# Side-chain swaps in a minibinder against a bacterial antibiotic biosynthesis monooxygenase

The target was a bacterial antibiotic biosynthesis monooxygenase with the sequence: MIVRTWIGRAPQENADAYVSFLEGKVFKDIRDINGYHGAYVLRRLINGNNDVEFLVITFWKSMEAIHKFAGDDPTVAIVEDEARALLSTFDEHVKHYDVLYSPGSIKK

The starting design was a helical minibinder of 82 residues: MRIEYVLEMALKASRRLKEDPNDPARRANFERLYDYLLRYAERYGDRQVFKFLDAVSGVAYYGLDEKDKIAQKVYDEIIASQ

The site was largely helical and combined two stretches of the target, Pro11 to Lys25 and Asp81 to Ser88. It offered nonpolar surface at Ala17, Phe21, Ala85 and Leu86, with acidic groups at Glu13, Asp81 and Glu82. The binder met it mainly with its first and second helices.

All structures and effects on binding were computed with a model, not measured. Each trial made one or more swaps in the parent, the best design up to that point, and was judged against it.

## Trial 1: Tyr5Gln

Tyr5Gln, in the binder's first helix, was predicted to be beneficial. The tyrosine had rested against target Ser20 and Phe21, whereas the glutamine only grazed target Ala17. Other contacts shifted: binder Met1 settled against target Glu82 and Leu86, while binder Arg16 lost its packing against target Glu13. The gain may therefore have come from a wider adjustment of the interface. The swap was carried forward.

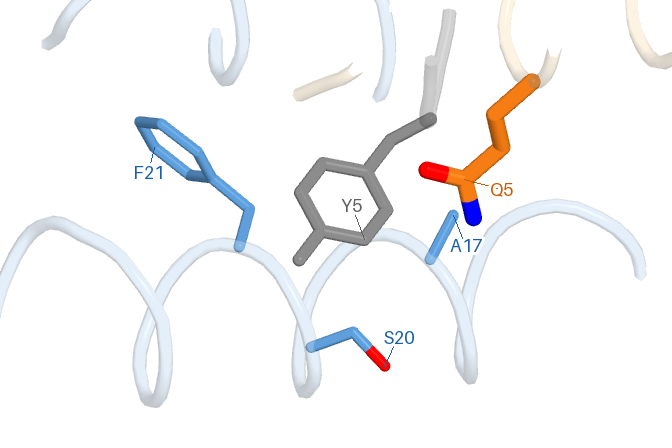
Tyr5Gln beside target Ala17, Ser20 and Phe21, with the old side chain in gray, the new one in orange and target residues in blue. Throughout, dashed lines are the polar contacts of just the one model drawn; the discussion ignores those that don't recur across predictions.

## Trial 2: Met9Ala

One helical turn further along, Met9Ala was predicted to be beneficial and was kept. The methionine had spanned target Asn14, Ala17 and Leu86, of which alanine retained only Asn14. Binder Met1 lost its packing, but binder Arg2 gained contact with target Lys25 and a backbone hydrogen bond to target Glu82, and binder Gln5 closed onto target Ala17. A smaller side chain plausibly let the helix sit more snugly.

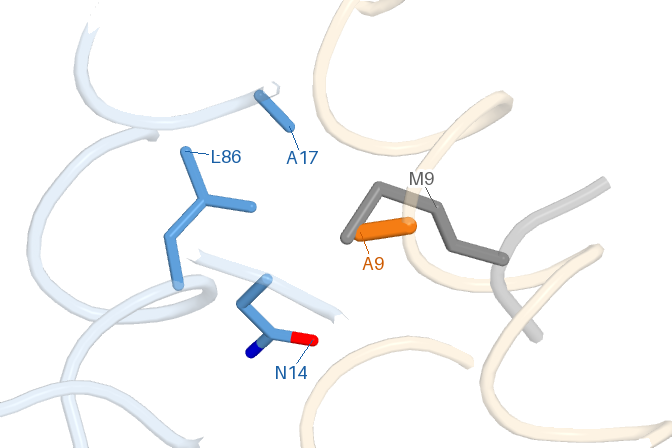
Met9Ala with target Asn14, Ala17 and Leu86.

## Trial 3: Lys12Ser, Asp54Glu and Val74Ile

Together, Lys12Ser, Asp54Glu and Val74Ile were predicted to be deleterious, and the parent was retained. Binder Lys12 had lightly touched target Glu13 and Asp16, and serine brushed only Glu13. The other swaps, in the third and fourth helices, had no stable contact before or after. Removing a positive charge near acidic residues may have mattered, but no swap was isolated.

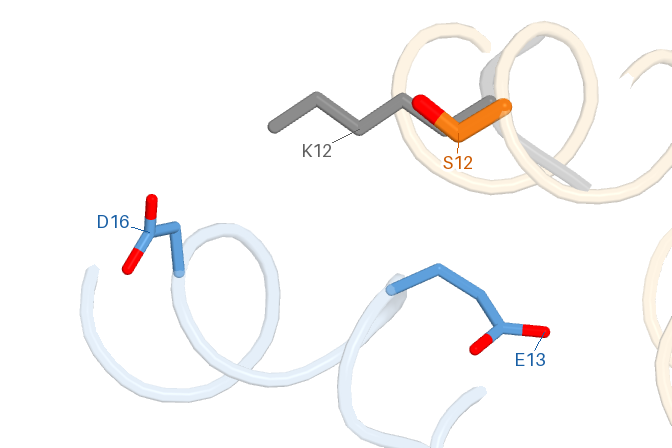
Lys12Ser near target Glu13 and Asp16.

## Trial 4: Ala13Ile

The first-helix swap Ala13Ile was predicted to be strongly deleterious. The alanine had just reached target Glu13, and with isoleucine the binder could no longer be placed reliably on the target. There was probably too little room for a larger, branched side chain.

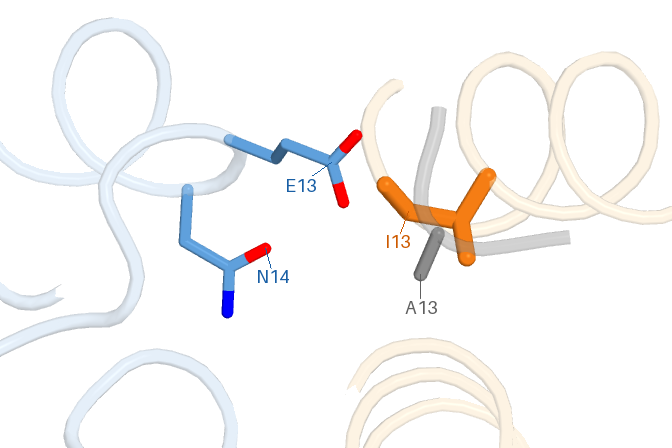
Ala13Ile with target Glu13 and Asn14.

## Trial 5: Tyr36Glu

A strongly deleterious effect was predicted for Tyr36Glu, in the second helix. The tyrosine had lain across target Asp81, Glu82 and Ala85, and the variant had no dependable binding mode. Glutamate removed a broad aromatic surface and would have brought a negative charge toward acidic side chains, either of which could explain the loss.

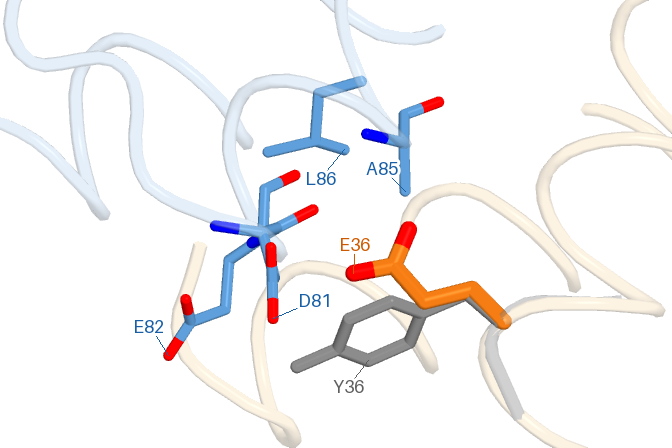
Tyr36Glu laid onto the parent's pose, with target Asp81, Glu82, Ala85 and Leu86.

## Trial 6: Glu8Ala and Arg16Glu

Pairing Glu8Ala with Arg16Glu in the first helix was predicted to be strongly deleterious. Binder Glu8 had only skimmed target Ala17, but binder Arg16 had formed a salt bridge with target Glu13 and a hydrogen bond to target Asn50. The variant's placement was uncertain. Charge reversal opposite Glu13 was a likely cause, although Glu8Ala may have contributed.

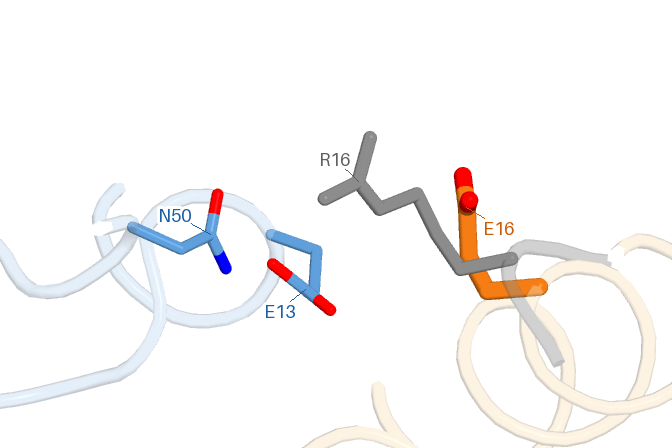
Arg16Glu with target Glu13 and Asn50.

## Trial 7: Glu8Lys and Lys12Leu

The combination of Glu8Lys and Lys12Leu was predicted to be neutral and was not adopted. Binder position 8 lost its faint contact with target Ala17, while position 12 stayed near target Glu13 but no longer reached Asp16. These contacts were marginal, though opposing effects of the two swaps could also have cancelled.

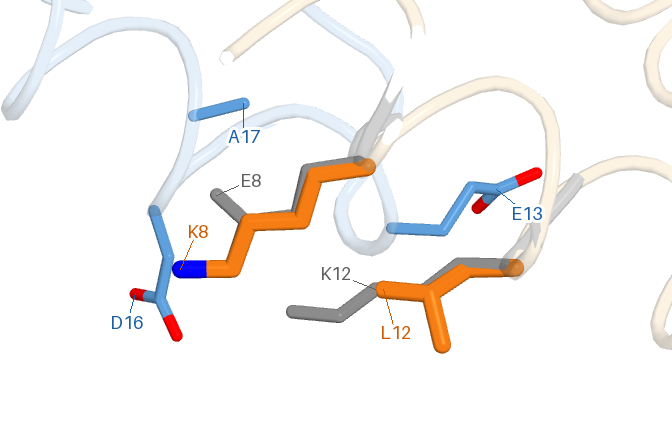
Lys12Leu and Glu8Lys near target Glu13, Asp16 and Ala17.

## Trial 8: Val6Lys

For Val6Lys, in the first helix, the prediction was strongly deleterious. The valine had packed against target Glu82, and no convincing complex emerged with lysine, despite its complementary charge. The position seemed to need compact nonpolar packing that a long, charged side chain could not supply.

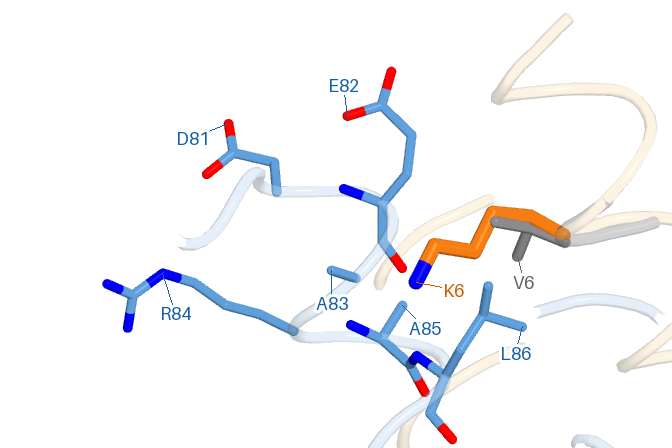
Val6Lys superimposed on the parent's pose, with target Asp81 through Leu86.

## Trial 9: Gln5Asp

Gln5Asp was predicted to be deleterious. In the parent, the glutamine lay against target Ala17, Ser20 and Phe21, whereas aspartate reached only Ala17. Binder Arg2 also lost its contact with target Lys25 and its backbone hydrogen bond to target Glu82, and binder Leu33 left target Ala85. A short, charged group was probably a poor cover for this partly nonpolar patch.

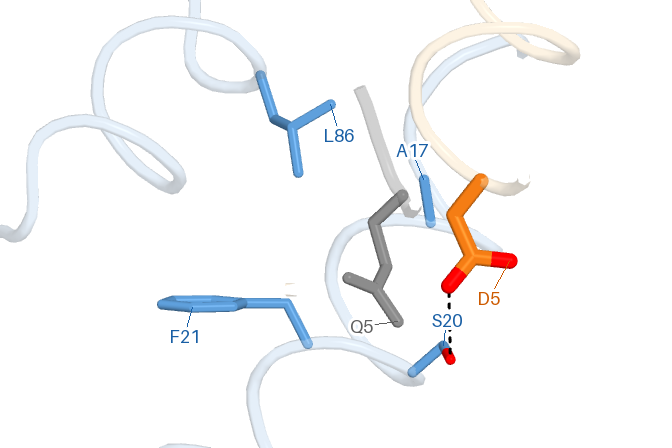
Gln5Asp with target Ala17, Ser20, Phe21 and Leu86.

## Trial 10: Arg32Tyr

In the second helix, Arg32Tyr was predicted to be strongly deleterious. The arginine had rested on target Ala85 and hydrogen-bonded to the backbone of target Ala85 and Leu87. The variant could not be positioned with confidence, presumably because a rigid ring could not reproduce the reach and hydrogen-bond donors of arginine.

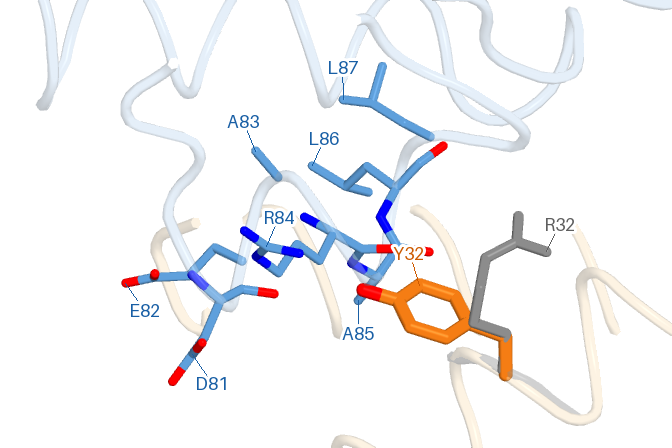
Arg32Tyr laid onto the parent's pose, with target Asp81 through Leu87.

## Trial 11: Asn29Ser and Arg32Glu

Swapping in Asn29Ser and Arg32Glu together gave a strongly deleterious prediction. Binder Asn29 had contacted target Pro11 and hydrogen-bonded to target Glu13 and Asn14, and the variant yielded no reliable complex. Serine may have been too short for those bonds, and glutamate could not donate hydrogen bonds to the target backbone as arginine had. Their separate costs remained unresolved.

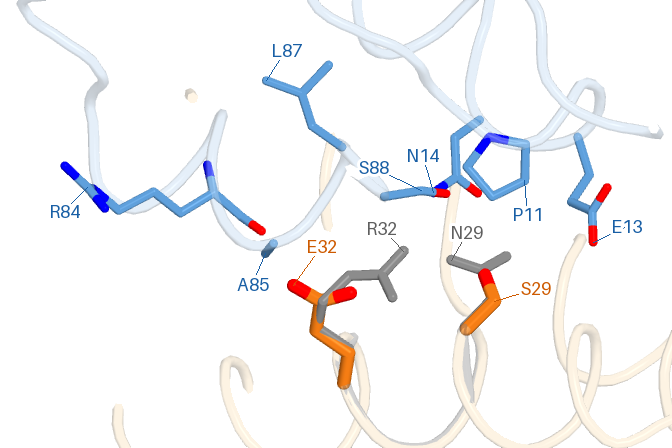
Arg32Glu and Asn29Ser overlaid on the parent's pose, with target residues including Pro11, Glu13, Asn14, Ala85 and Leu87.

## Trial 12: Gln5Tyr and Gln48Lys

Gln5Tyr with Gln48Lys was predicted to be beneficial, and both entered the parent. The restored tyrosine covered target Ser20 and Phe21 without the glutamine's contact to Ala17, and binder Val6 lost its packing against target Glu82. Binder position 48, in the third helix, made no lasting contact in either form. The contrast with trial 1 might mean that tyrosine fitted better once binder Met9 had become alanine, but the added lysine could also have been responsible.

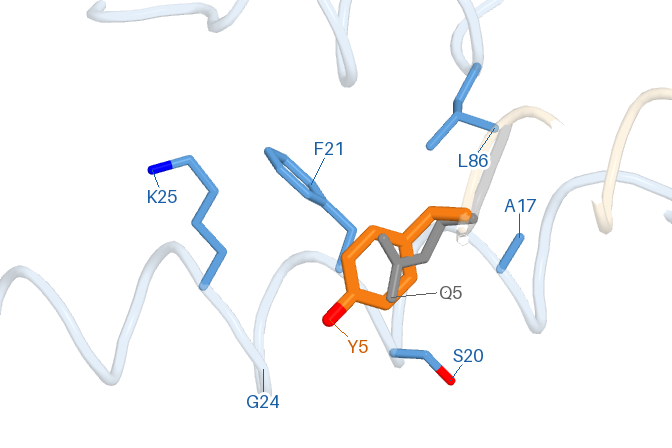
Gln5Tyr with target Ala17, Ser20, Phe21, Gly24, Lys25 and Leu86.

## Trial 13: Glu8Lys and Pro24Glu

A deleterious effect was predicted when Glu8Lys was combined with Pro24Glu. Binder position 8 no longer grazed target Ala17, and binder Arg2 ceased to pack against target Glu82. Position 24, in the binder's second helix, had no stable contact with either side chain. These small changes did not show which swap was at fault.

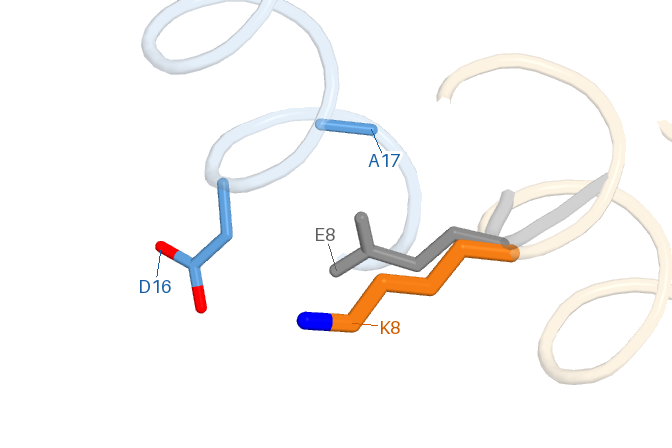
Glu8Lys near target Asp16 and Ala17.

## Trial 14: Glu8Lys

On its own, Glu8Lys was predicted to be deleterious. Only the light touch on target Ala17 disappeared, so the contacts explained little. One possibility was electrostatic interference with binder Lys12, a turn away, which in this parent formed a salt bridge with target Asp16. That would fit the neutral result of trial 7, in which Lys12 had also been replaced.

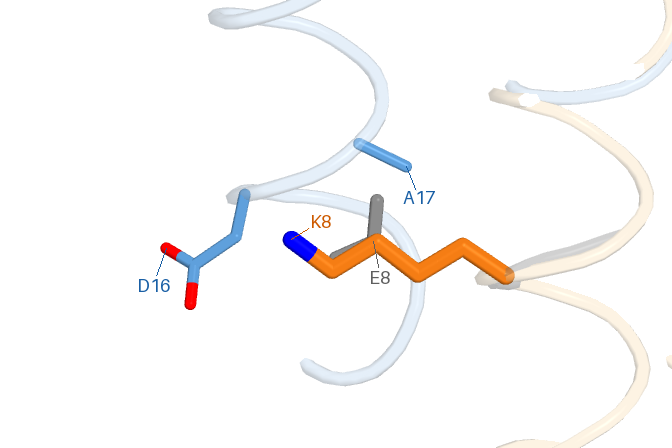
Glu8Lys with target Asp16 and Ala17.

## Trial 15: Glu4Lys

The charge reversal Glu4Lys, early in the first helix, was predicted to be deleterious. Neither side chain held a contact with the target, and binder Val6 even regained its packing against target Glu82. The contacts did not account for this result.

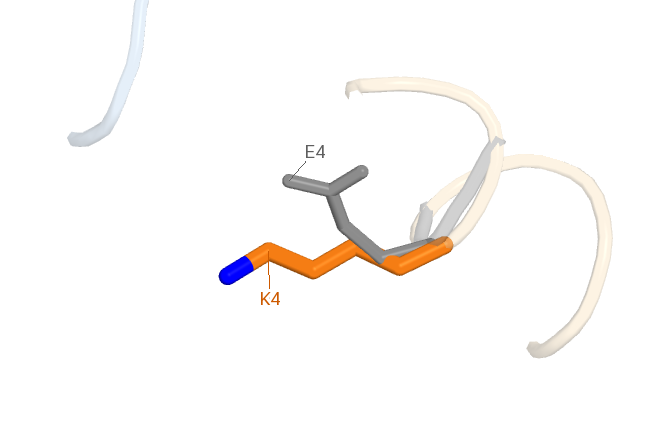
Glu4Lys, with no target residue close enough to be drawn.

## Trial 16: Tyr5Val

The prediction for Tyr5Val was strongly deleterious. Valine still touched target Ser20 and Phe21 and added Ala17, but binder Ala9 lost target Asn14, and the salt bridge from binder Lys12 to target Asp16 broke. Binder Arg2 and Val6 meanwhile gained contacts, suggesting that the short, branched residue drew the start of the helix inward at the expense of later turns.

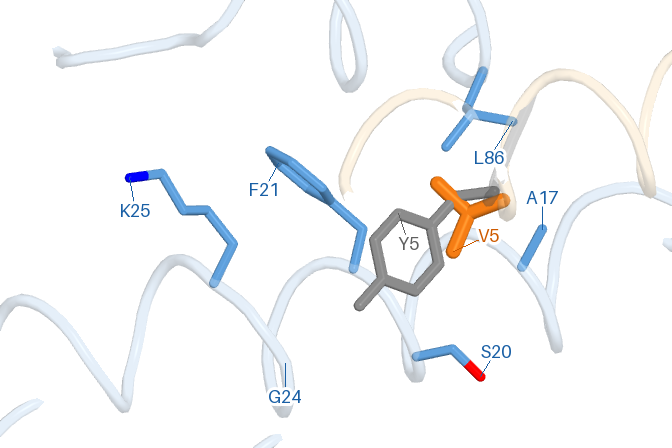
Tyr5Val with target Ala17, Ser20, Phe21, Gly24, Lys25 and Leu86.

## Trial 17: Met1Ser, Glu8Ala and Ile70Thr

As a group, Met1Ser, Glu8Ala and Ile70Thr were predicted to be strongly deleterious. The first two removed slight contacts with target Glu82 and Ala17, respectively, while the third lay off the interface in the fourth helix. Binder Ala9 again lost target Asn14, and binder Lys12 its salt bridge. A shifted first helix or a less stable fold might have been involved, but no single swap could be blamed.

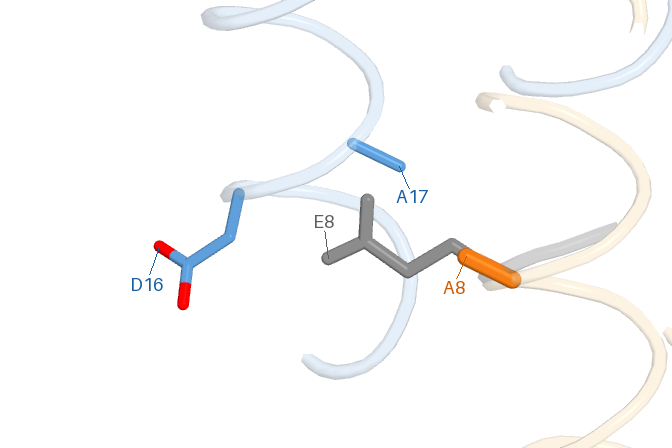
Glu8Ala near target Asp16 and Ala17.

## Trial 18: Glu8Lys and Asn22Gly

Glu8Lys together with the loop swap Asn22Gly was predicted to be deleterious. As in trial 13, binder position 8 lost touch with target Ala17, and binder Arg2 stopped packing against target Glu82. Binder position 22 made no persistent contact before or after. Given trial 14, Glu8Lys alone may have sufficed.

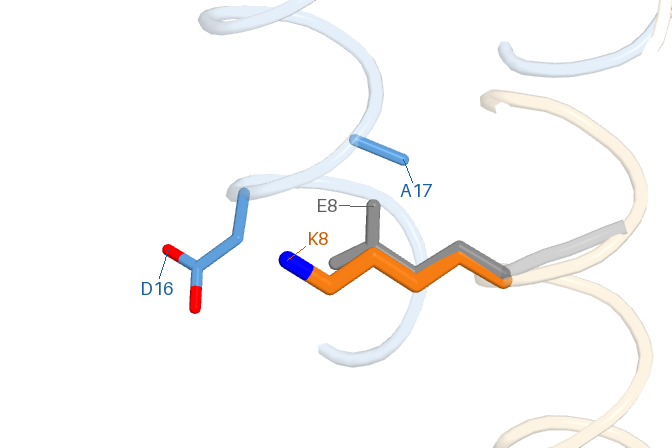
Glu8Lys beside target Asp16 and Ala17.

## Trial 19: Ile3Pro, Tyr5Trp and Lys12Ala

Jointly, Ile3Pro, Tyr5Trp and Lys12Ala were predicted to be beneficial, and all were kept. Tryptophan preserved the contacts with target Ser20 and Phe21 and extended to Gly24 and Lys25. Proline, in the binder's opening loop, packed against target Glu82, which isoleucine had not done, and binder Val6 engaged target Glu82 and Ala85. Broader nonpolar packing apparently outweighed the loss of binder Lys12's salt bridge and binder Arg2's packing against Glu82, although the credit could not be divided among the swaps.

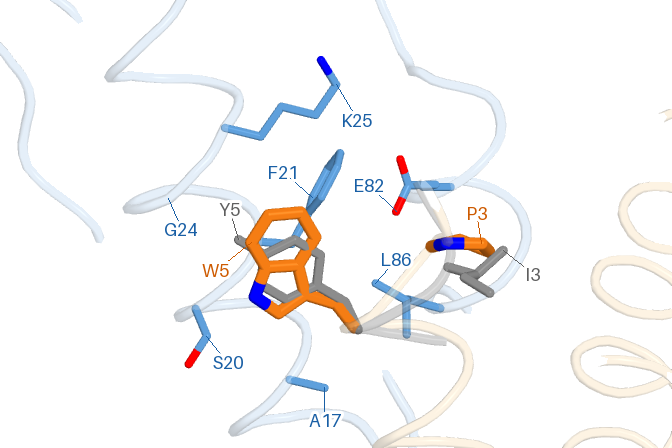
Tyr5Trp and Ile3Pro with target residues including Ser20, Phe21, Gly24, Lys25 and Glu82.

## The final design: Ile3Pro, Tyr5Trp, Met9Ala, Lys12Ala and Gln48Lys

Trial 19 produced the best design overall, with a confidently modelled interface and a large predicted improvement over the start.

Its sequence was: MRPEWVLEAALAASRRLKEDPNDPARRANFERLYDYLLRYAERYGDRKVFKFLDAVSGVAYYGLDEKDKIAQKVYDEIIASQ

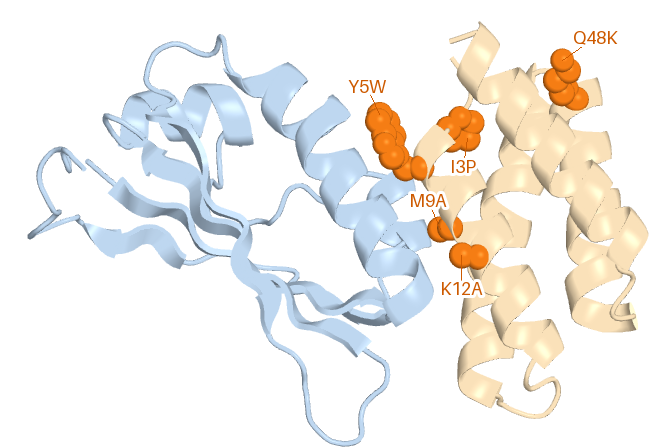
The final complex, with the target in pale blue, the binder in pale orange and side chains that differ from the start as orange spheres.

## What the predictions favored

Along the binder's first helix, the predictions favored a large aromatic residue at position 5, over target Ser20 and Phe21, together with alanine at position 9 against target Asn14. Glutamine had outperformed tyrosine at position 5 while binder Met9 was present, so this preference may depend on its neighbors. Compact nonpolar residues, binder Pro3 and Val6, covered target Glu82, and binder position 13 fared better small.

Polar anchoring in the modelled complex came from binder Arg16 at target Glu13 and Asn50, binder Asn29 at target Glu13 and Asn14, and binder Arg32 at the backbone of target Ala85 and Leu87. Binder Leu33 and Tyr36 added nonpolar and aromatic packing around target Ala85.

The predictions disfavored aspartate or valine at binder position 5, isoleucine at 13, tyrosine at 32 and glutamate at 36, as well as combinations that turned binder Arg16 or Arg32 into glutamate. Lysine alone at binder position 4, 6 or 8 was also predicted to be deleterious. Despite its acidic residues, the site appeared to reward well-placed arginines and close packing more than added positive charge along the first helix.